The starting design is a 113-residue nanobody that lies along exposed strands of the bacterial small ribosomal subunit protein uS5 and reaches onto neighbouring helices. Every structure and binding effect here is a model's prediction, not an experimental finding.

Target sequence: MRPGFEEVVVNIGRVTKVVKGGRRFRFNALVVVGDKNGTIGFGLGKAKEVPDAIKKAVDDAFKNLIKVNIKGTTIAHDIEHKYNSSRILLRPASEGTGVIAGGSARPVIELAGIKDILTKSLGSNNPYNVVRATVDALSRIKA

Starting nanobody: QVQLQESGGGLVQAGGSLRLSCAASGNTFRIDTMGWYRQAPGKEREFVAAINIDGRTLYADSVKGRFTISRDNAKNTVYLQMNSLKPEDTAVYYCASLSGKYWGQGTQVTVSS

The predicted pose of the binder on its target:
Amino acid sequence: MRPGFEEVVVNIGRVTKVVKGGRRFRFNALVVVGDKNGTIGFGLGKAKEVPDAIKKAVDDAFKNLIKVNIKGTTIAHDIEHKYNSSRILLRPASEGTGVIAGGSARPVIELAGIKDILTKSLGSNNPYNVVRATVDALSRIKA
Amino acid sequence: QVQLQESGGGLVQAGGSLRLSCAASGNTFRIDTMGWYRQAPGKEREFVAAINIDGRTLYADSVKGRFTISRDNAKNTVYLQMNSLKPEDTAVYYCASLSGKYWGQGTQVTVSS
């Protein structure tokens, strides 16, 4: 675990692979990491055991850290971004509003260190697509 | 900081039931996937069940159909309902954030034949 970072498992699921001789199971983990000070990342991991899948996802997340331009407790401007069938709208909010986010977007925003924001998730609620859309949107916020 | 405290373990006859509880403190409970692991004497700790932040669940094959994980976000509590218990289920059961960062002290479950 890297000092100053928090790690959250956004999703853990089972993947079934049909092979000759029966079924093989692997676990998929989606992890978000962040320092609550404008640095976040997310990663995927697959393995035969849950702890291993999570470890791989954490390692992957730390390879792909991005910076988020935070203005006070919020973001500087509106942004909308789409990844596959998931679309995320982010809007600045006044101090005291809190993080208005649901599902898989909330861990990203909280681990980035944003305290006040309005969000809207449209289309698919697939955790990976929502996390990717949210991270991509945040990475595009101008200073 | 997150603190996790398990309760509800004990001695039970094979075929019986127990309900484990895990009380969590701290501010990450609602955004993290929570789970249960267990460790039998002389064995490595193994995954038992997980519940994602959206409520979807995942079970190890050895407990699927017999165990049910649930969470109550208002009470910051995770539950494990264990039915049709077998001697092979005997272990210390640990509540954990699934990232592995936070672990409870464990609660002993002993299933006698």

Numbering runs sequentially along each chain, not by an antibody scheme. In CDR1, Thr33 pairs its backbone with target Val9. CDR2 follows the target strand from Asn11 to Arg14, which forms a salt bridge with framework Asp61. In CDR3, Leu98 rests against target Val9, Ile12, Val50 and Ile54. Each variant makes substitutions in the nanobody's parent sequence, meaning the best design so far.

What follows from changing leucine 58 to asparagine, where the leucine covers target Ile12, Gly13, Arg14 and Phe27? Impaired binding is predicted. Asparagine hydrogen-bonds to the Ile12 backbone but leaves the other three residues, and the polar bond probably cannot replace that greasy coverage.

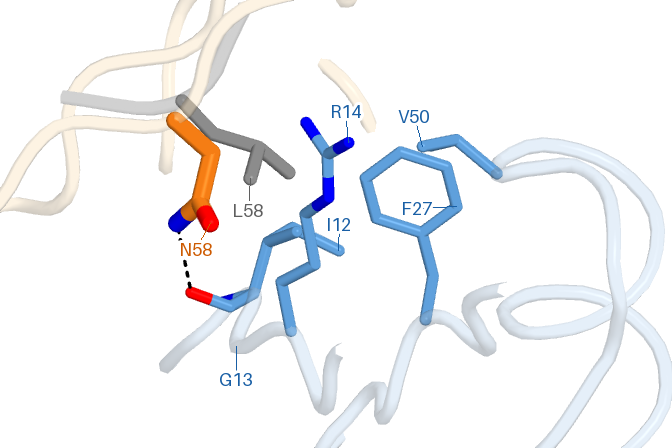
Leucine 58 to asparagine near target Ile12, Arg14 and Phe27, with the old side chain gray, the new orange and the target blue. Each close-up shows one of several predicted models, with close polar atoms joined by dashes; the description keeps to bonds found in a majority of the models.

Arg56 hydrogen-bonds to target Asn11. Is arginine 56 to leucine, with leucine 58 to aspartate over that same patch, positive, negative or null for affinity? Strongly negative, the model predicts. No reliable docking emerges. Losing the bond and placing charge against hydrophobic surface could both contribute.

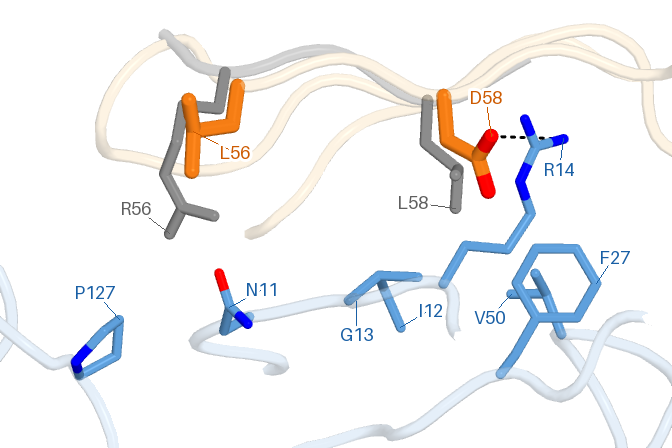
Arginine 56 to leucine and leucine 58 to aspartate, with target Asn11, Ile12 and Phe27.

Asn52 touches target Asn11 and bonds to the Ile12 backbone, while Ile53 grazes Val10, Gly103 and Pro107. Do asparagine 52 to alanine and isoleucine 53 to glycine diminish binding? No, predicted binding is about undiminished. Both small residues largely lose touch with the target, but Arg56 gains a bond to the Val10 backbone, perhaps compensating.

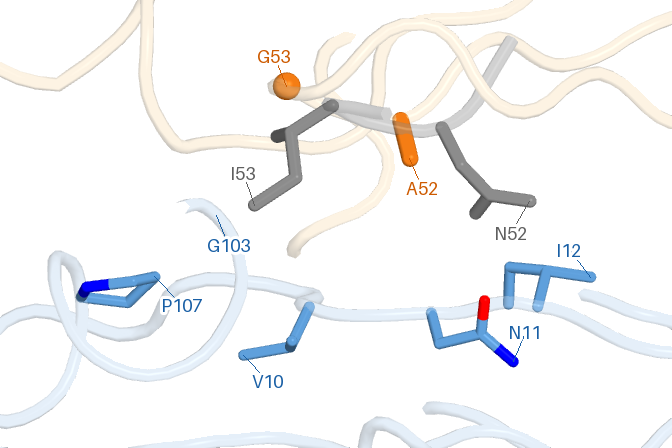
Asparagine 52 to alanine and isoleucine 53 to glycine, with target Val10, Asn11 and Ile12.

Do isoleucine 53 to leucine and tyrosine 102 to serine, replacing light contacts around target Val10 and Glu6 respectively, make a weaker or stronger partner? Weaker, by prediction. Leu53 settles against Val10 and Ser102 loses contact, while nanobody residues 31, 32 and 98 each give up an interaction. The loops may be seated less well, through either substitution.

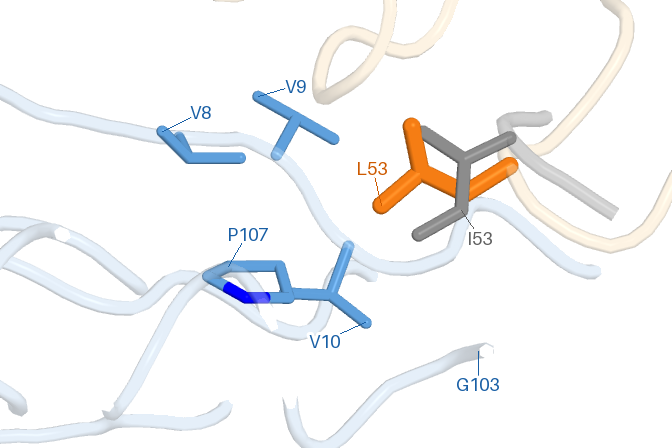
Isoleucine 53 to leucine, with target Val10, Gly103 and Pro107.

Asn27 has no lasting contact, whereas Thr33 bonds twice to the backbone of target Val9. Is asparagine 27 to serine with threonine 33 to isoleucine a downgrade? Yes, a large predicted downgrade. Ser27 remains unengaged. Ile33 touches Val9 through Ile12 but makes neither bond, and its CDR1 neighbours lose Val8. Disrupted strand pairing is the likely cause, though the substitutions are not separated.

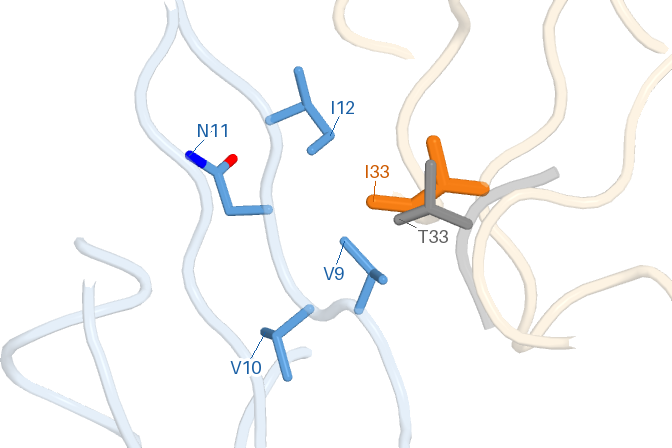
Threonine 33 to isoleucine, with target Val9 through Ile12.

Ile31 lies against target Val8, Arg106, Pro107 and Glu110. How does isoleucine 31 to valine fare, alongside the unengaged asparagine 27 to glutamine? Computed binding is essentially unchanged. Valine keeps only Arg106, Gln27 stays free, and Asn52 gains contact with target Ile12. The isoleucine's wider reach seems dispensable.

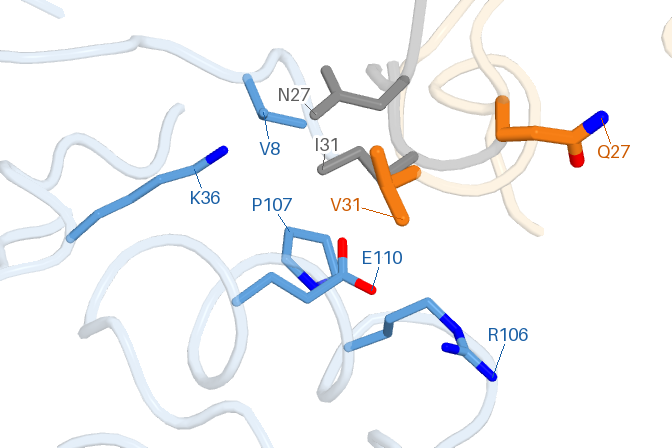
Isoleucine 31 to valine and asparagine 27 to glutamine, with target Val8, Arg106 and Glu110.

How would you rate threonine 33 to aspartate, at the pairing with target Val9, plus lysine 101 to phenylalanine, where lysine touches target Met1? Strongly negative for predicted affinity. The model cannot place this variant with confidence. A carboxylate may suit the strand edge poorly, but the loss of lysine's charge could also matter.

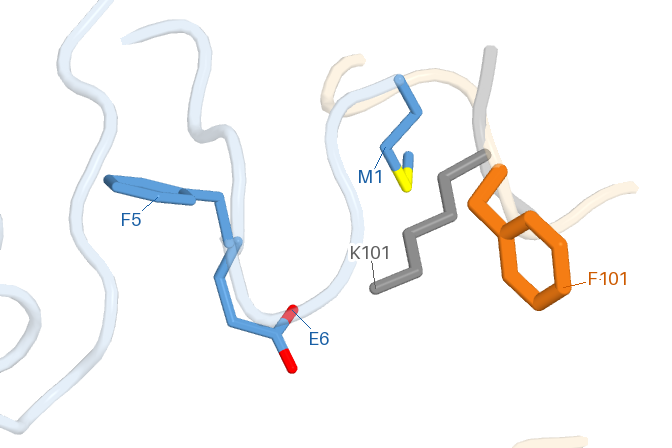
Lysine 101 to phenylalanine, laid onto the earlier design's pose, with target Met1, Phe5 and Glu6.

Tyr59 bonds through its backbone to target Arg14, and Ser99 brushes Glu7, Val9 and Ile54. Is binding diminished by tyrosine 59 to phenylalanine and serine 99 to aspartate? No, it is modelled as much the same. Phe59 keeps the bond. Asp99 meets the like-charged Glu7, and Leu98 loses target Val9 and Ile54, so the contacts do not explain the tolerance.

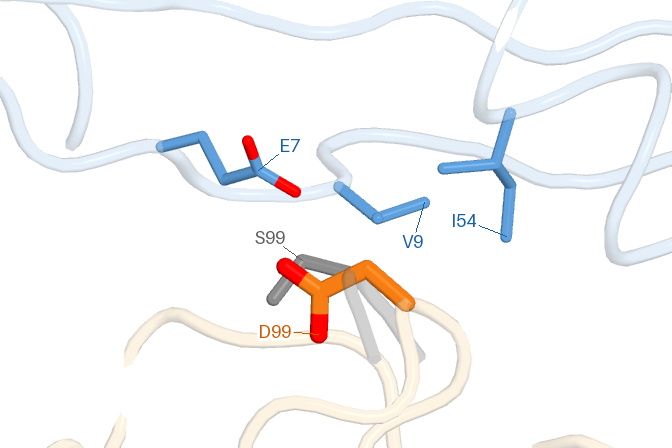
Serine 99 to aspartate, with target Glu7, Val9 and Ile54.

Is tyrosine 59 to glutamine alone, at that same link to target Arg14, weaker or stronger? Apparently neither, in the model. The bond survives, presumably because it needs only main-chain atoms, and framework Phe47 gains contact with target Phe27.

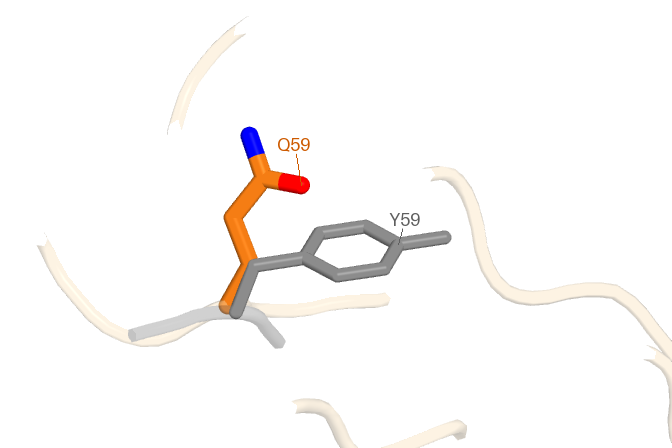
Tyrosine 59 to glutamine, with no target residue close enough to draw.

Thr28 makes no lasting contact, and Lys101 touches target Met1. Should threonine 28 to isoleucine with lysine 101 to arginine count as a downgrade? No, a predicted upgrade, and it becomes the parent sequence. Ile28 stays off the target. Arg101 keeps Met1 and bonds to the Phe5 backbone, while Ser99 bonds to the backbone of target Glu7. Arginine's reach and extra hydrogen-bond donors may help, though Ile28 could contribute indirectly.

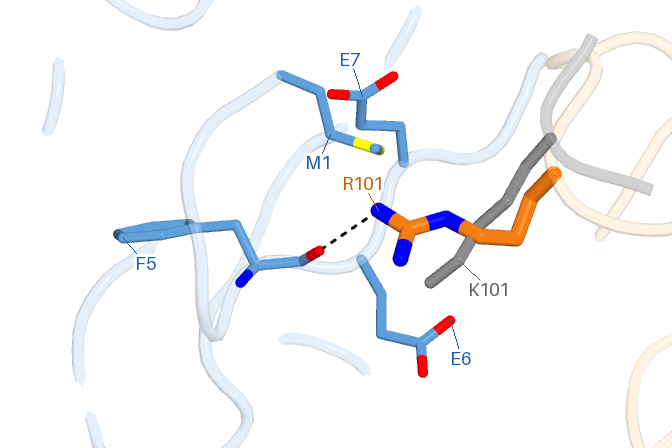
Lysine 101 to arginine, with target Met1, Phe5, Glu6 and Glu7.

What happens with arginine 101 to glutamine, at those contacts with target Met1 and Phe5? Binding is predicted to suffer. Glutamine retains Met1 but loses the Phe5 bond. This single substitution suggests that arginine's length, or its charge near the acidic Glu6 and Glu7, is useful.

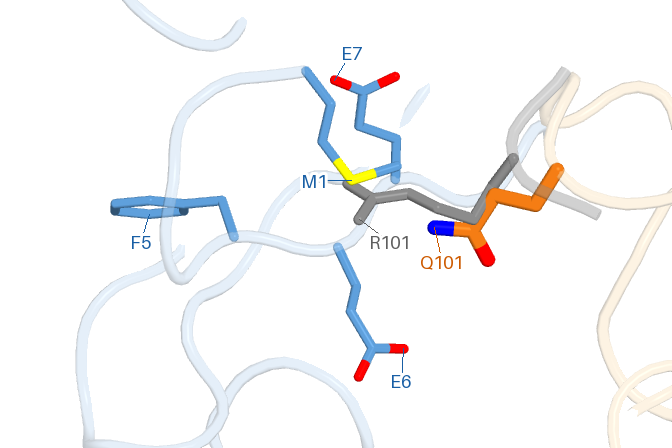
Arginine 101 to glutamine, with target Met1, Phe5, Glu6 and Glu7.

Ser99 now touches target Glu7 and bonds to its backbone. Is serine 99 to leucine positive, negative or null? Most likely null for computed affinity. Leucine trades the bond for contact with Glu7, Val9 and Ile54, and the nanobody shifts. Its framework gains target Glu49 and Phe27 while Ile31 loses Val8, Arg106 and Pro107, so gains and losses may cancel.

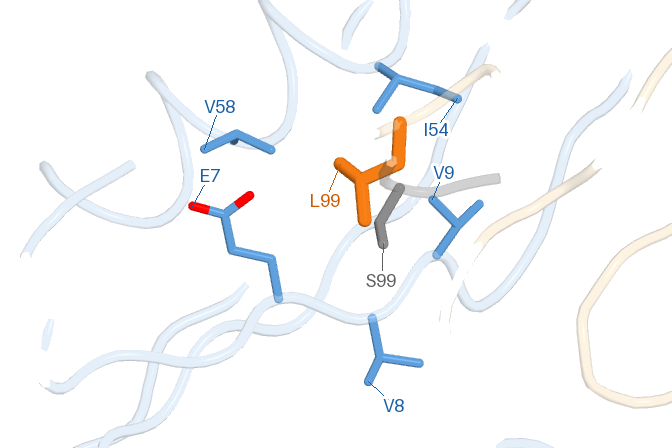
Serine 99 to leucine, with target Glu7, Val9 and Ile54.

Asp32 touches target Val8 and bonds to the Val9 backbone. Does aspartate 32 to asparagine diminish binding? No, predicted binding is enhanced, and this becomes the parent sequence. Asparagine keeps Val8 without the bond, while Arg101 and Tyr102 gain contact with target Glu6. Removing a negative charge near an acidic stretch plausibly outweighs the lost bond.

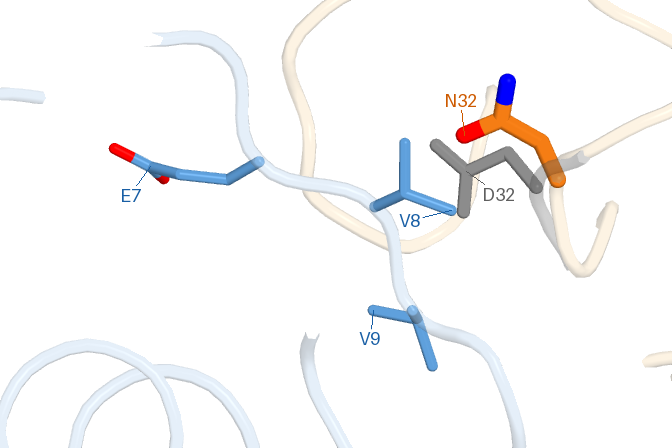
Aspartate 32 to asparagine, with target Glu7, Val8 and Val9.

Arg30 forms a salt bridge with target Glu110 but abuts the like-charged Arg106, and Thr33 bonds to the Val9 and Val10 backbones. Do arginine 30 to serine and threonine 33 to serine weaken or strengthen the pairing? Neither, the prediction suggests. Ser33 preserves every bond, pointing to the value of a small hydroxyl side chain. Ser30 only skims Arg106, perhaps shedding attraction and repulsion together.

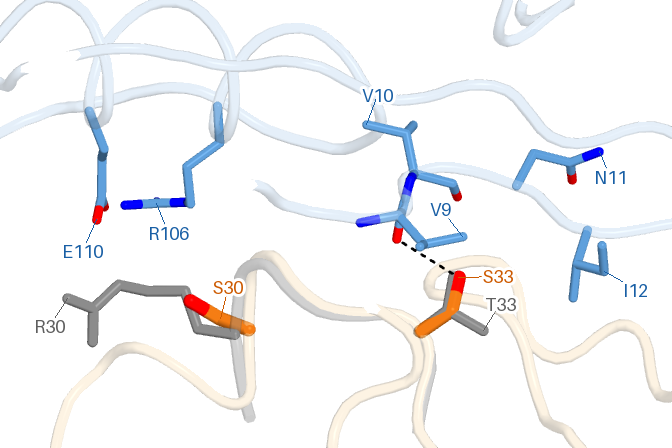
Arginine 30 to serine and threonine 33 to serine, with target Val9, Val10, Arg106 and Glu110.

Asn32 touches target Val8, and Tyr59 still holds Arg14. Is asparagine 32 to serine with tyrosine 59 to glutamine a downgrade? No, it is a computed upgrade and the new parent sequence. Both contacts persist, and Asn27 gains a bond to target Glu110. Since Gln59 was neutral earlier, the smaller Ser32 may be letting CDR1 settle, though it is not tested alone.

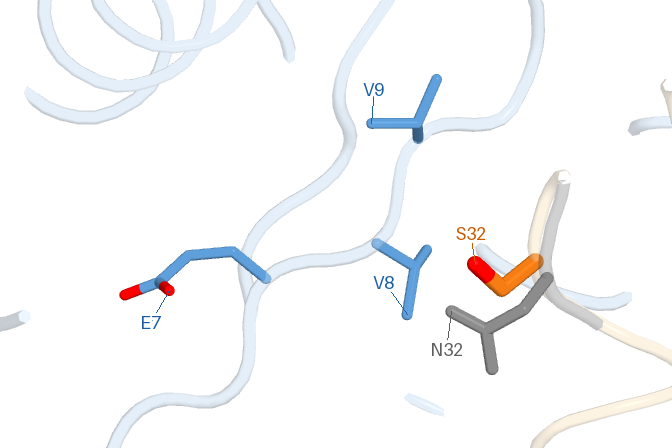
Asparagine 32 to serine, with target Glu7, Val8 and Val9.

Asn52 bonds to target Asn11 and the Ile12 backbone, while Ile53 skims Val10, Gly103 and Pro107. What comes of asparagine 52 to isoleucine with isoleucine 53 to lysine? Severely impaired binding is predicted. Ile52 touches Ile12 without either bond, Lys53 only grazes Gly103, and CDR1 loses several contacts despite regaining Arg30's salt bridge. Alanine and glycine were tolerated here, so bulk or charge is a likelier cause than lost bonds alone.

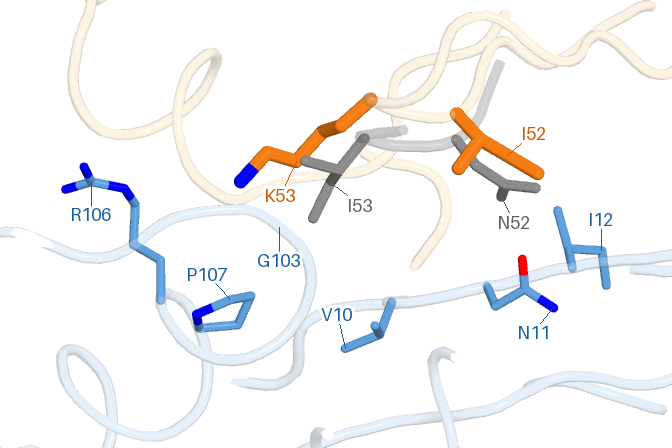
Asparagine 52 to isoleucine and isoleucine 53 to lysine, with target Asn11, Ile12 and Gly103.

Arg30 lies against target Arg106, and Arg101 against Glu6. How would you rate arginine 30 to tyrosine with arginine 101 to glutamate? Negative for predicted affinity. Tyr30 finds no stable contact. Glu101 touches Met1 and bonds to the Glu7 backbone, but sits beside the like-charged Glu6. Repulsion would fit the glutamine result, although tyrosine may share responsibility.

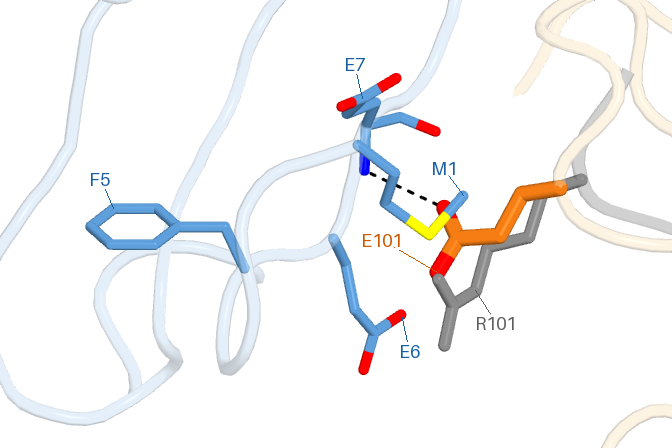
Arginine 101 to glutamate, with target Met1, Glu6 and Glu7.

The best design overall carries threonine 28 to isoleucine, aspartate 32 to serine, tyrosine 59 to glutamine and lysine 101 to arginine. It is predicted to bind far better than the start, with a confidently modelled interface.

Final nanobody: QVQLQESGGGLVQAGGSLRLSCAASGNIFRISTMGWYRQAPGKEREFVAAINIDGRTLQADSVKGRFTISRDNAKNTVYLQMNSLKPEDTAVYYCASLSGRYWGQGTQVTVSS

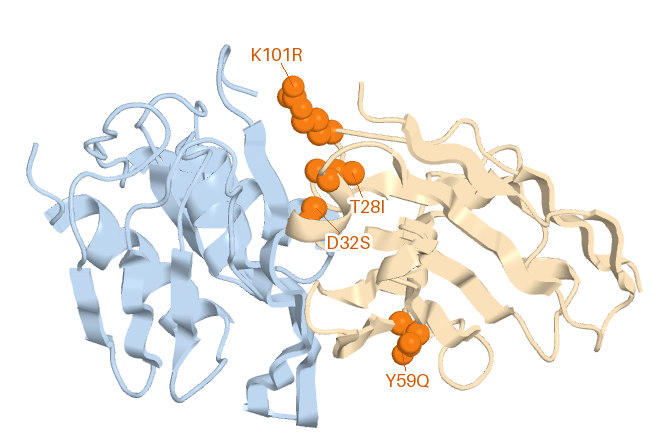
The final complex, target pale blue and nanobody pale orange, with side chains that differ from the start as orange spheres.

What does this target want? The predictions favor threonine or serine at nanobody position 33 to pair with the Val9 strand, and leucine at 58 to cover target Ile12 and Phe27. Near the target's acidic Glu6 and Glu7, they favor a small, uncharged residue at 32 and arginine at 101. Leu98's hydrophobic contacts and Asp61's salt bridge persist in the final design but were never varied, while positions 31, 59 and 99 tolerate the changes tried. The predictions argue against polar residues at 58, acids at 32 or 101 and, from paired substitutions only, isoleucine or aspartate at 33 and the isoleucine-lysine combination at 52 and 53.